# Substitutions in a minibinder against a nuclease

The target is a nuclease.

Target sequence: MVKVAGIDLAGKEKNPTGICILGDKIELFTLYKNDDIIECISDASPQLVAIDAPLMEGEIRVRDVDMELKKYGAMPPTMKSMRELCLRGIDIVKKIPFPVIEVFPTASAKIMGFYEKDYKKMANLLGIKPKNEHEMDAYIAALTGRLYLKGKAIEIGKKEKVVIPLKSARIY

Starting binder sequence: QMTEIERLEAEFDRLEDELIALYQRLDFVQDQGDSPATDAEIDRLWRQIVAVNNAKVAVERALREVKARNQ

A model of the two together, with the target as the first chain:
Amino acid sequence: MVKVAGIDLAGKEKNPTGICILGDKIELFTLYKNDDIIECISDASPQLVAIDAPLMEGEIRVRDVDMELKKYGAMPPTMKSMRELCLRGIDIVKKIPFPVIEVFPTASAKIMGFYEKDYKKMANLLGIKPKNEHEMDAYIAALTGRLYLKGKAIEIGKKEKVVIPLKSARIY
Amino acid sequence: QMTEIERLEAEFDRLEDELIALYQRLDFVQDQGDSPATDAEIDRLWRQIVAVNNAKVAVERALREVKARNQ
């Protein structure tokens, strides 16, 4: 079974980060420190890491891909807190030796047909037991990564890319 | 120099407060459901956020320049 990691990254270590290791089984973690996150991903040795964080270098800006995600409810990544998230995401990605894609779990859930505002309703539909919304989003990130490896998700955007499922990947 | 830094820092804070207000409005509109009216308002708010952010980036750039001159 192909192994994929999903990350719903918090901007700061004091806030919870969701991790999903998706392989023969589904493993969900809530972690805080960069070293713990990097160790968790490295120990899993996934073929792909799907991260929910804007991976942009340089100054924080609205990217072309952010405009495309607007219809799925994306917020422009211009707040001070998004700068912290972006810098943290880039730092983590540079410290792991696996291929990485950027994802947006809300778009993935909407396209796959199981989006609910209440993450617990999504968890019930999908038959999983996340401890919090961050683990839920990490699972959706990992699902998107798995679809990408199967040719059932595509990159959108021009310079900077985000991966979203194809409509043919709809499960509800 | 210190007066200029203080002015620029105050301008940055003011622009950041404006962005917070725009994001709060955007979140409210997005929660009202999909319609042509809400789509249009979302587009307008995105344009406003981009404009205010561009002004904030210009202030950040000016702050870096002033602080570098003090070295």

All structures and binding outcomes described here are computed predictions, not measurements.

## Round 1: Y23W and Q30A

Both substitutions fall in binder helix 1. The starting binder, our first parent sequence, has no reliable placement on the target, so Y23 and Q30 have no known partners. Following Y23W and Q30A, the complex shows impaired predicted binding. The variant is also poorly placed, leaving no contacts to explain the drop. The parent sequence stays.

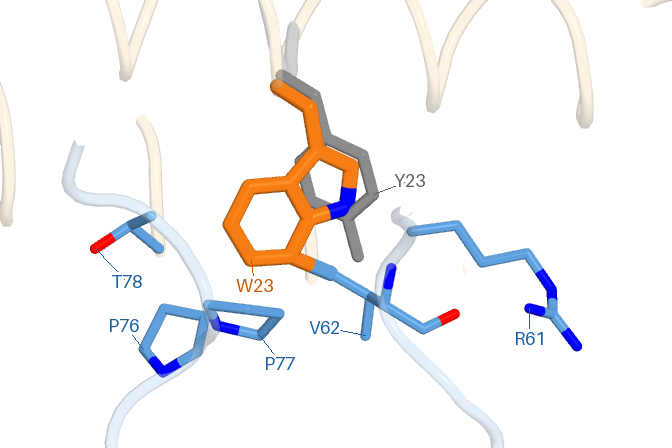
Y23W near target V62, P76 and T78, with the old side chain in gray, the new one in orange and target residues in blue. Here and below, any dashes link polar atoms that lie close in one sampled model; the text follows the consensus of the predictions, so the two can differ.

## Round 2: I42G and N53L

In helix 2, I42 loses its side chain and polar N53 becomes hydrophobic. Neither has established contacts. Adding I42G and N53L should make binding weaker, according to the model. The docking remains uncertain, though glycine's low helix propensity may contribute. Both are discarded.

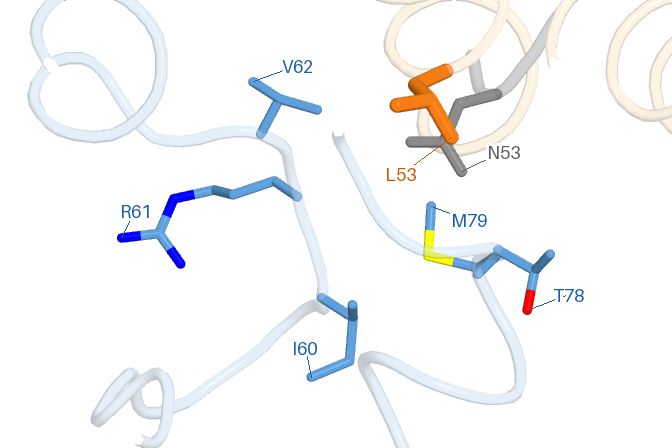
N53L with target R61, V62, T78 and M79.

## Round 3: E16A and D27W

Two acidic residues of helix 1, both without assignable partners, become nonpolar. In the model, E16A and D27W render the binder less sticky toward the target. No dependable interface emerges to show why, and neither is kept.

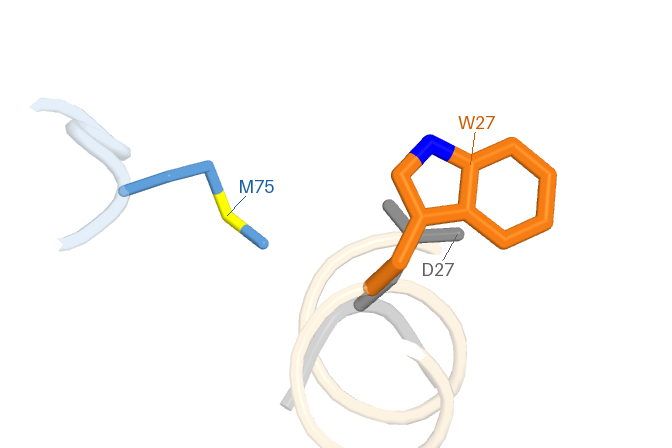
D27W beside target M75.

## Round 4: L19V and L26F

Two helix 1 leucines with unknown contacts change, one shrinking and the other becoming aromatic. The predicted effect of L19V and L26F on binding is negative. The binder still finds no settled position, so the cause is unclear. The parent sequence is retained.

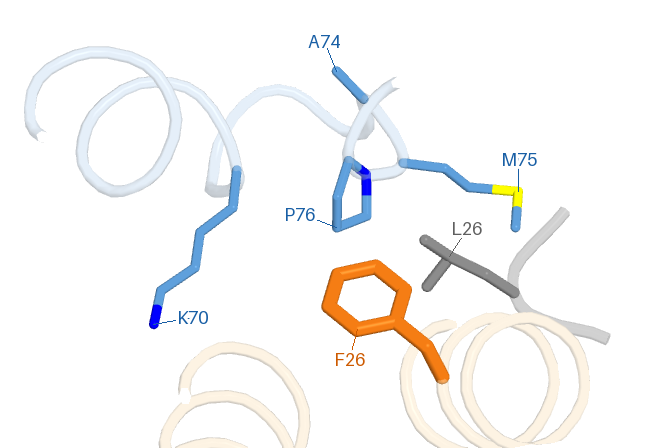
L26F with target K70, A74, M75 and P76.

## Round 5: L19F and D31Y

Aromatic rings replace L19 and D31 in helix 1, where contacts are still undefined. After L19F and D31Y, the binder is predicted to bind more loosely. The model offers no trustworthy contacts to account for this, and the pair is dropped.

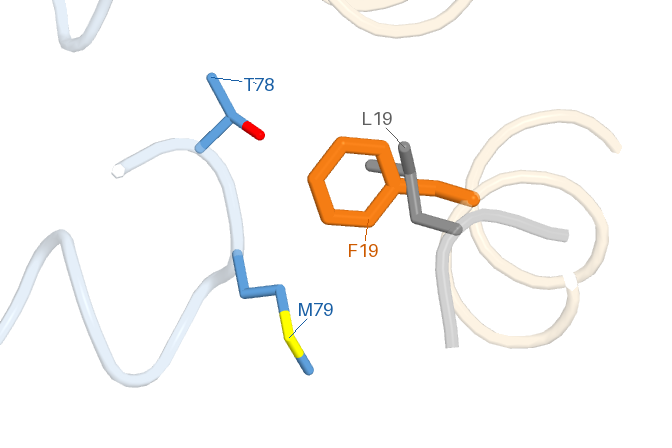
L19F next to target T78 and M79.

## Round 6: Y23W, D43E and I49K

Y23W returns in helix 1, joined in helix 2 by a longer acid at position 43 and a positive charge at 49. None of the old residues has a defined partner. Following these substitutions, the modelled complex shows impaired binding. Its arrangement is too uncertain to interpret, and the parent sequence is unchanged.

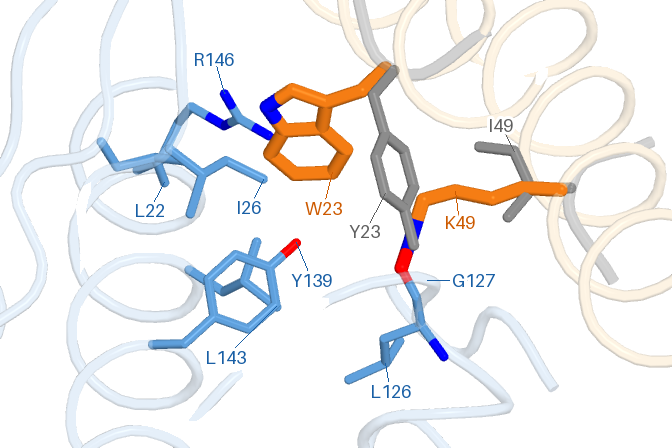
Y23W and I49K with target L22, I26, Y139 and L143.

## Round 7: I20V and Y23W

Y23W is now paired with a smaller side chain one turn away in helix 1. I20, like Y23, has no known contacts. Adding I20V and Y23W should make binding much tighter, the model predicts.

The binder now takes a well-defined position. W23 lies against target M75, P76 and M79 and hydrogen-bonds to the P76 backbone, while V20 grazes M79. An indole plausibly suits this loop because it offers both a broad nonpolar face and a hydrogen-bond donor. Yet W23 brings no gain in rounds 1 and 6, so context matters: valine may make room for it, or its earlier companions may cancel the benefit. This variant becomes the parent sequence.

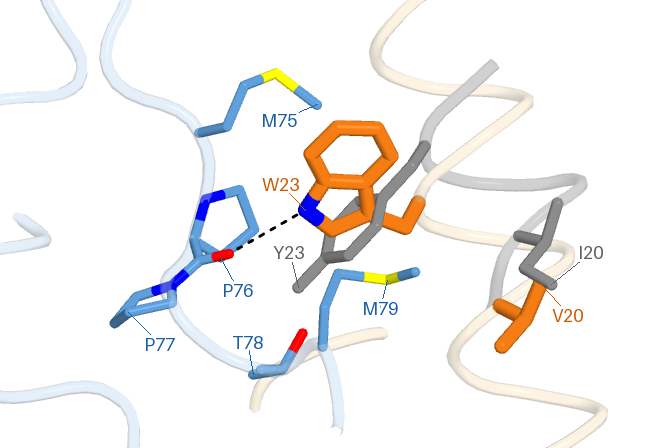
I20V and Y23W with target M75, P76 and M79.

## Round 8: F12Y and V59A

Binder F12 in helix 1 gains a hydroxyl, and binder V59 in helix 2 shrinks. Neither touches the target consistently. In the model, F12Y and V59A render the binder far less sticky toward the target. Its placement becomes unreliable again. Interface contacts do not explain this, though disturbed packing between the binder's helices could. Both are discarded.

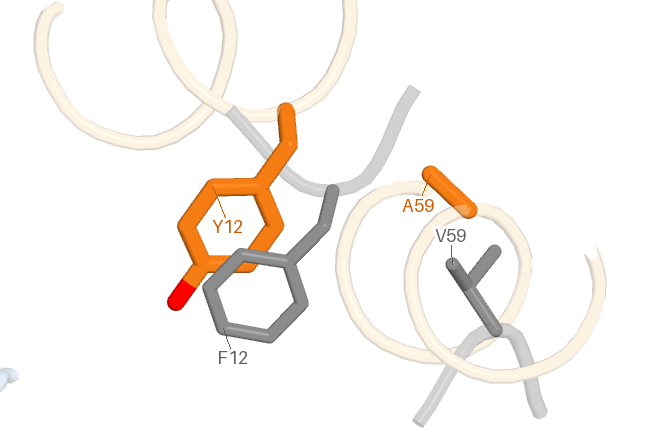
F12Y and V59A, with no target residue close enough to draw.

## Round 9: E16D, V50M and V57T

E16 in helix 1 only brushes target K80. In helix 2, V50 rests on target V62, and V57 on target E59. The predicted effect of E16D, V50M and V57T on binding is strongly positive.

D16 packs against K80 and hydrogen-bonds to its backbone, M50 keeps the V62 contact, and T57 has no steady partner. The binder also shifts. Its D13 gains a salt bridge to K80, its L19 meets target M79, and the W23 hydrogen bond moves from the backbone of target P76 to that of G73. Binder L26 leaves target M75 and P76. The shorter acid may let helix 1 sit closer to K80, but no substitution is isolated here. All three enter the parent sequence.

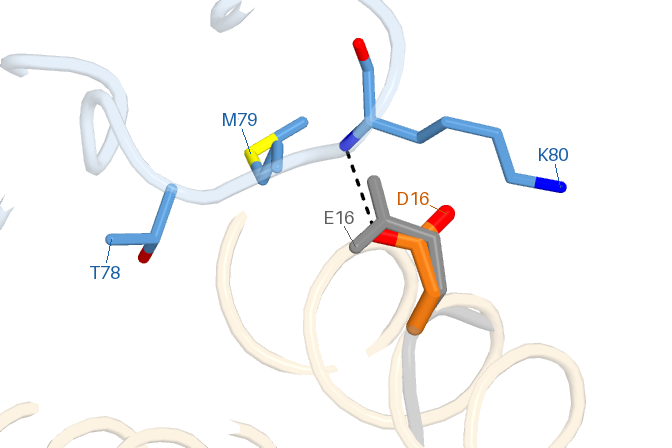
E16D with target T78, M79 and K80.

## Round 10: Q30A and D39L

Q30 in helix 1 lies against target K71, Y72 and G73 and hydrogen-bonds to target K110. D39 in helix 2 has no lasting contact. After Q30A and D39L, the binder is predicted to bind more tightly.

A30 still touches Y72 and hydrogen-bonds to K110 through its backbone. L39 rests on K71, presumably using the nonpolar stem of the lysine. Binder L26 also gains packing on target G73, and binder D31 on target Y115. A small residue at 30 may permit a closer approach, although Q30A is also part of the unfavorable round 1 and is never tested alone. Both are carried forward.

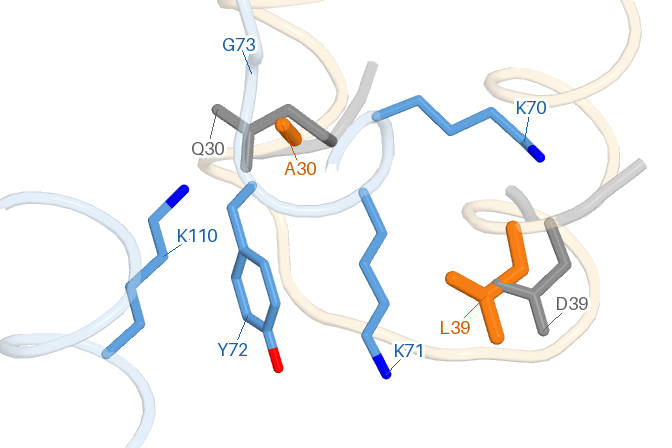
Q30A and D39L with target K71, Y72, G73 and K110.

## Round 11: D27N and R64Y

D27 in helix 1 lightly touches target G73 and K117, and R64 in helix 2 forms a salt bridge with target E59. Following D27N and R64Y, the complex shows essentially unchanged predicted binding.

N27 skims target Y72 and G73, Y64 has no regular partner, and binder A30 loses its packing on Y72. The salt bridge may be worth little, as exposed ion pairs often are, unless N27 offsets its loss. The parent sequence stays.

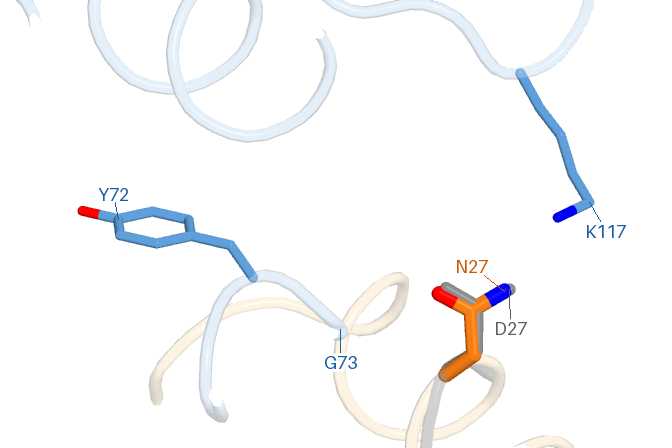
D27N with target Y72, G73 and K117.

## Round 12: D13Q, D16E and W23I

All three are in helix 1. D13 forms a salt bridge with target K80, and D16 packs on K80 and bonds to its backbone. W23 covers target M75, P76 and M79 and hydrogen-bonds to the backbone of G73 and A74. Adding D13Q, D16E and W23I is expected to make binding much weaker.

The binder no longer docks convincingly. Glutamine lacks the charge for a salt bridge, and isoleucine has neither the indole's area nor its donor. E16 is compatible with docking in round 7, so it seems unlikely to be the whole cause. None is kept.

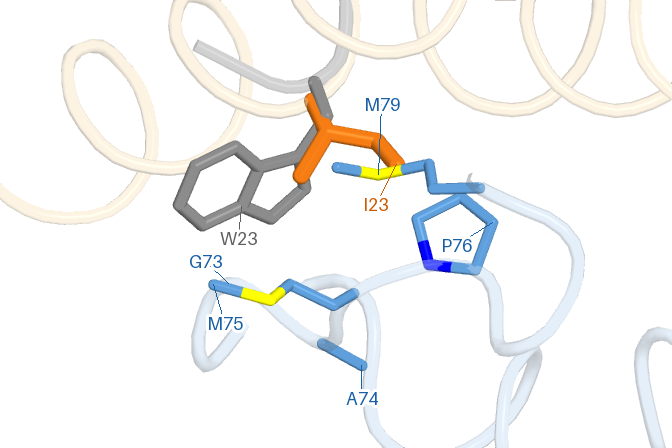
W23I with target G73, A74, M75, P76 and M79.

## Round 13: L26I and M50A

L26 in helix 1 sits on target G73, and M50 in helix 2 on target V62. In the model, L26I and M50A render the binder much less sticky toward the target.

I26 makes only glancing contact with target K70 and G73, and A50 has no steady contact. Binder W23 loses its bond to target A74, and binder W46 leaves target D66. New packing of binder W46 and I49 on target P76, and of binder N53 on target T78, does not compensate. Alanine is probably too short to reach V62, which valine and methionine both do, and isoleucine's branching may fit poorly at G73. Both are discarded.

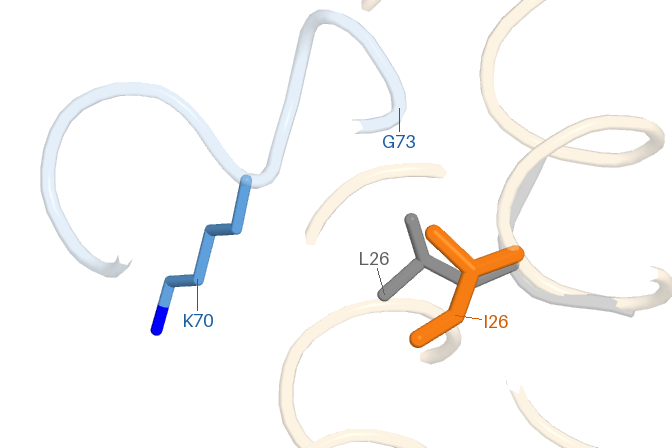
L26I with target K70 and G73.

## Round 14: I42Q, D43E and I49Y

In helix 2, I42 packs against target K70 and K71, D43 forms a salt bridge with K70, and I49 just reaches target P76. The predicted effect of I42Q, D43E and I49Y on binding is strongly negative.

The binder's position becomes uncertain. Glutamine may cover the lysine stems poorly, glutamate may misplace the charge, or tyrosine may crowd the loop; these effects cannot be separated. The parent sequence is retained.

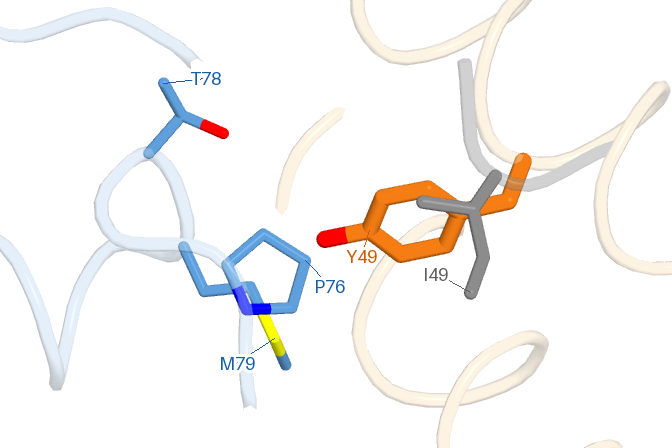
I49Y with target P76, T78 and M79.

## Round 15: L39F and W46T

In helix 2, L39 touches target K71, while W46 spans target V62, D66, M67 and K70. After L39F and W46T, the binder is expected to bind far more loosely.

No reliable docking remains. Threonine cannot cover the surface that tryptophan does, which makes W46T the likelier cause, although L39F may contribute. Neither is kept.

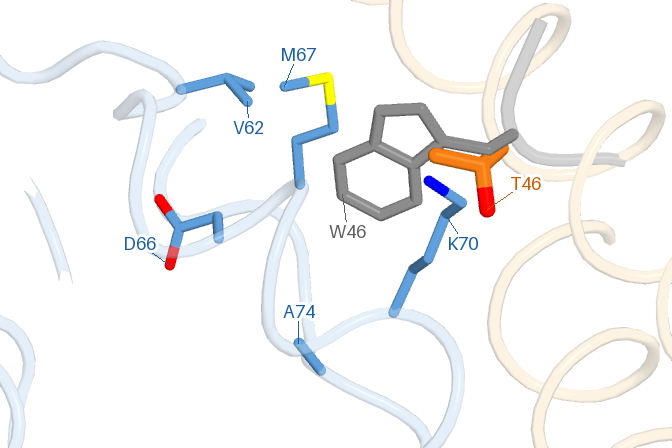
W46T with target V62, D66, M67 and K70.

## Round 16: L26K and N53H

L26 in helix 1 packs on target G73, and N53 in helix 2 hydrogen-bonds to target T78. Following L26K and N53H, the complex shows severely impaired predicted binding.

The binder again lacks a settled position. K26 would bring a positive charge near the target's lysines, and histidine may not reproduce asparagine's hydrogen-bond geometry. Either could be responsible, and both are dropped.

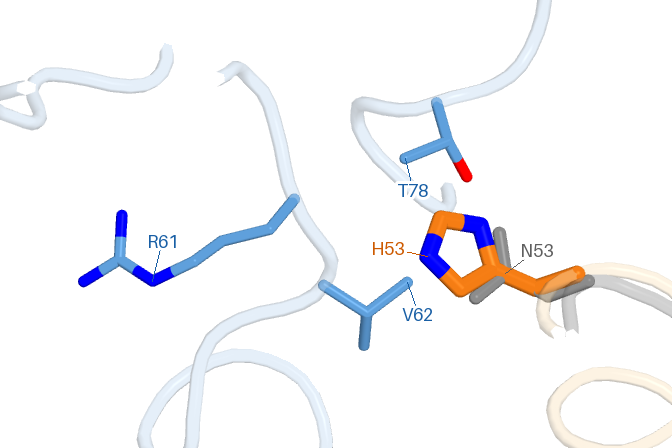
N53H with target R61, V62 and T78.

## The final design

The best design is the round 10 variant, carrying E16D, I20V, Y23W, Q30A, D39L, V50M and V57T. It has a confidently modelled interface and is predicted to bind far better than the starting binder.

Final sequence: QMTEIERLEAEFDRLDDELVALWQRLDFVADQGDSPATLAEIDRLWRQIMAVNNAKTAVERALREVKARNQ

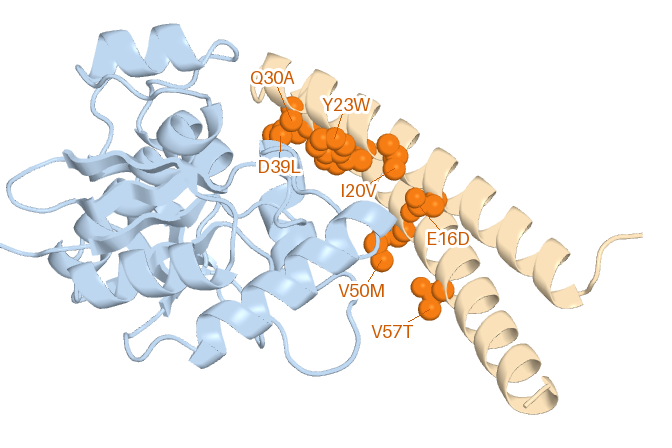
The whole final complex, with the target in pale blue, the binder in pale orange and side chains that differ from the start as orange spheres.

## What the target wants from a binder

The predictions favor an interface built around two binder tryptophans. W23 covers the target's G73–M79 loop and bonds to its backbone, while W46 covers target V62 and the helix carrying D66, M67 and K70. Aliphatic binder residues extend this surface: L19 and V20 on target M79, L26 on G73, L39 on K71, I42 on K70 and K71, and M50 on V62. A small A30 fits beside target Y72.

Around this core, the models favor acids facing the target's lysines: binder D13 and D16 at K80, D31 at K110 and K117, and D43 at K70. Binder N53 and K56 add hydrogen bonds to target T78, whereas the salt bridge from binder R64 appears dispensable.

The predictions argue against shrinking either tryptophan, truncating M50, replacing L26, or making I42 polar. They also suggest leaving binder F12 and V59 alone, although neither has steady target contact. Because every round combines substitutions, these preferences are best supported as combinations.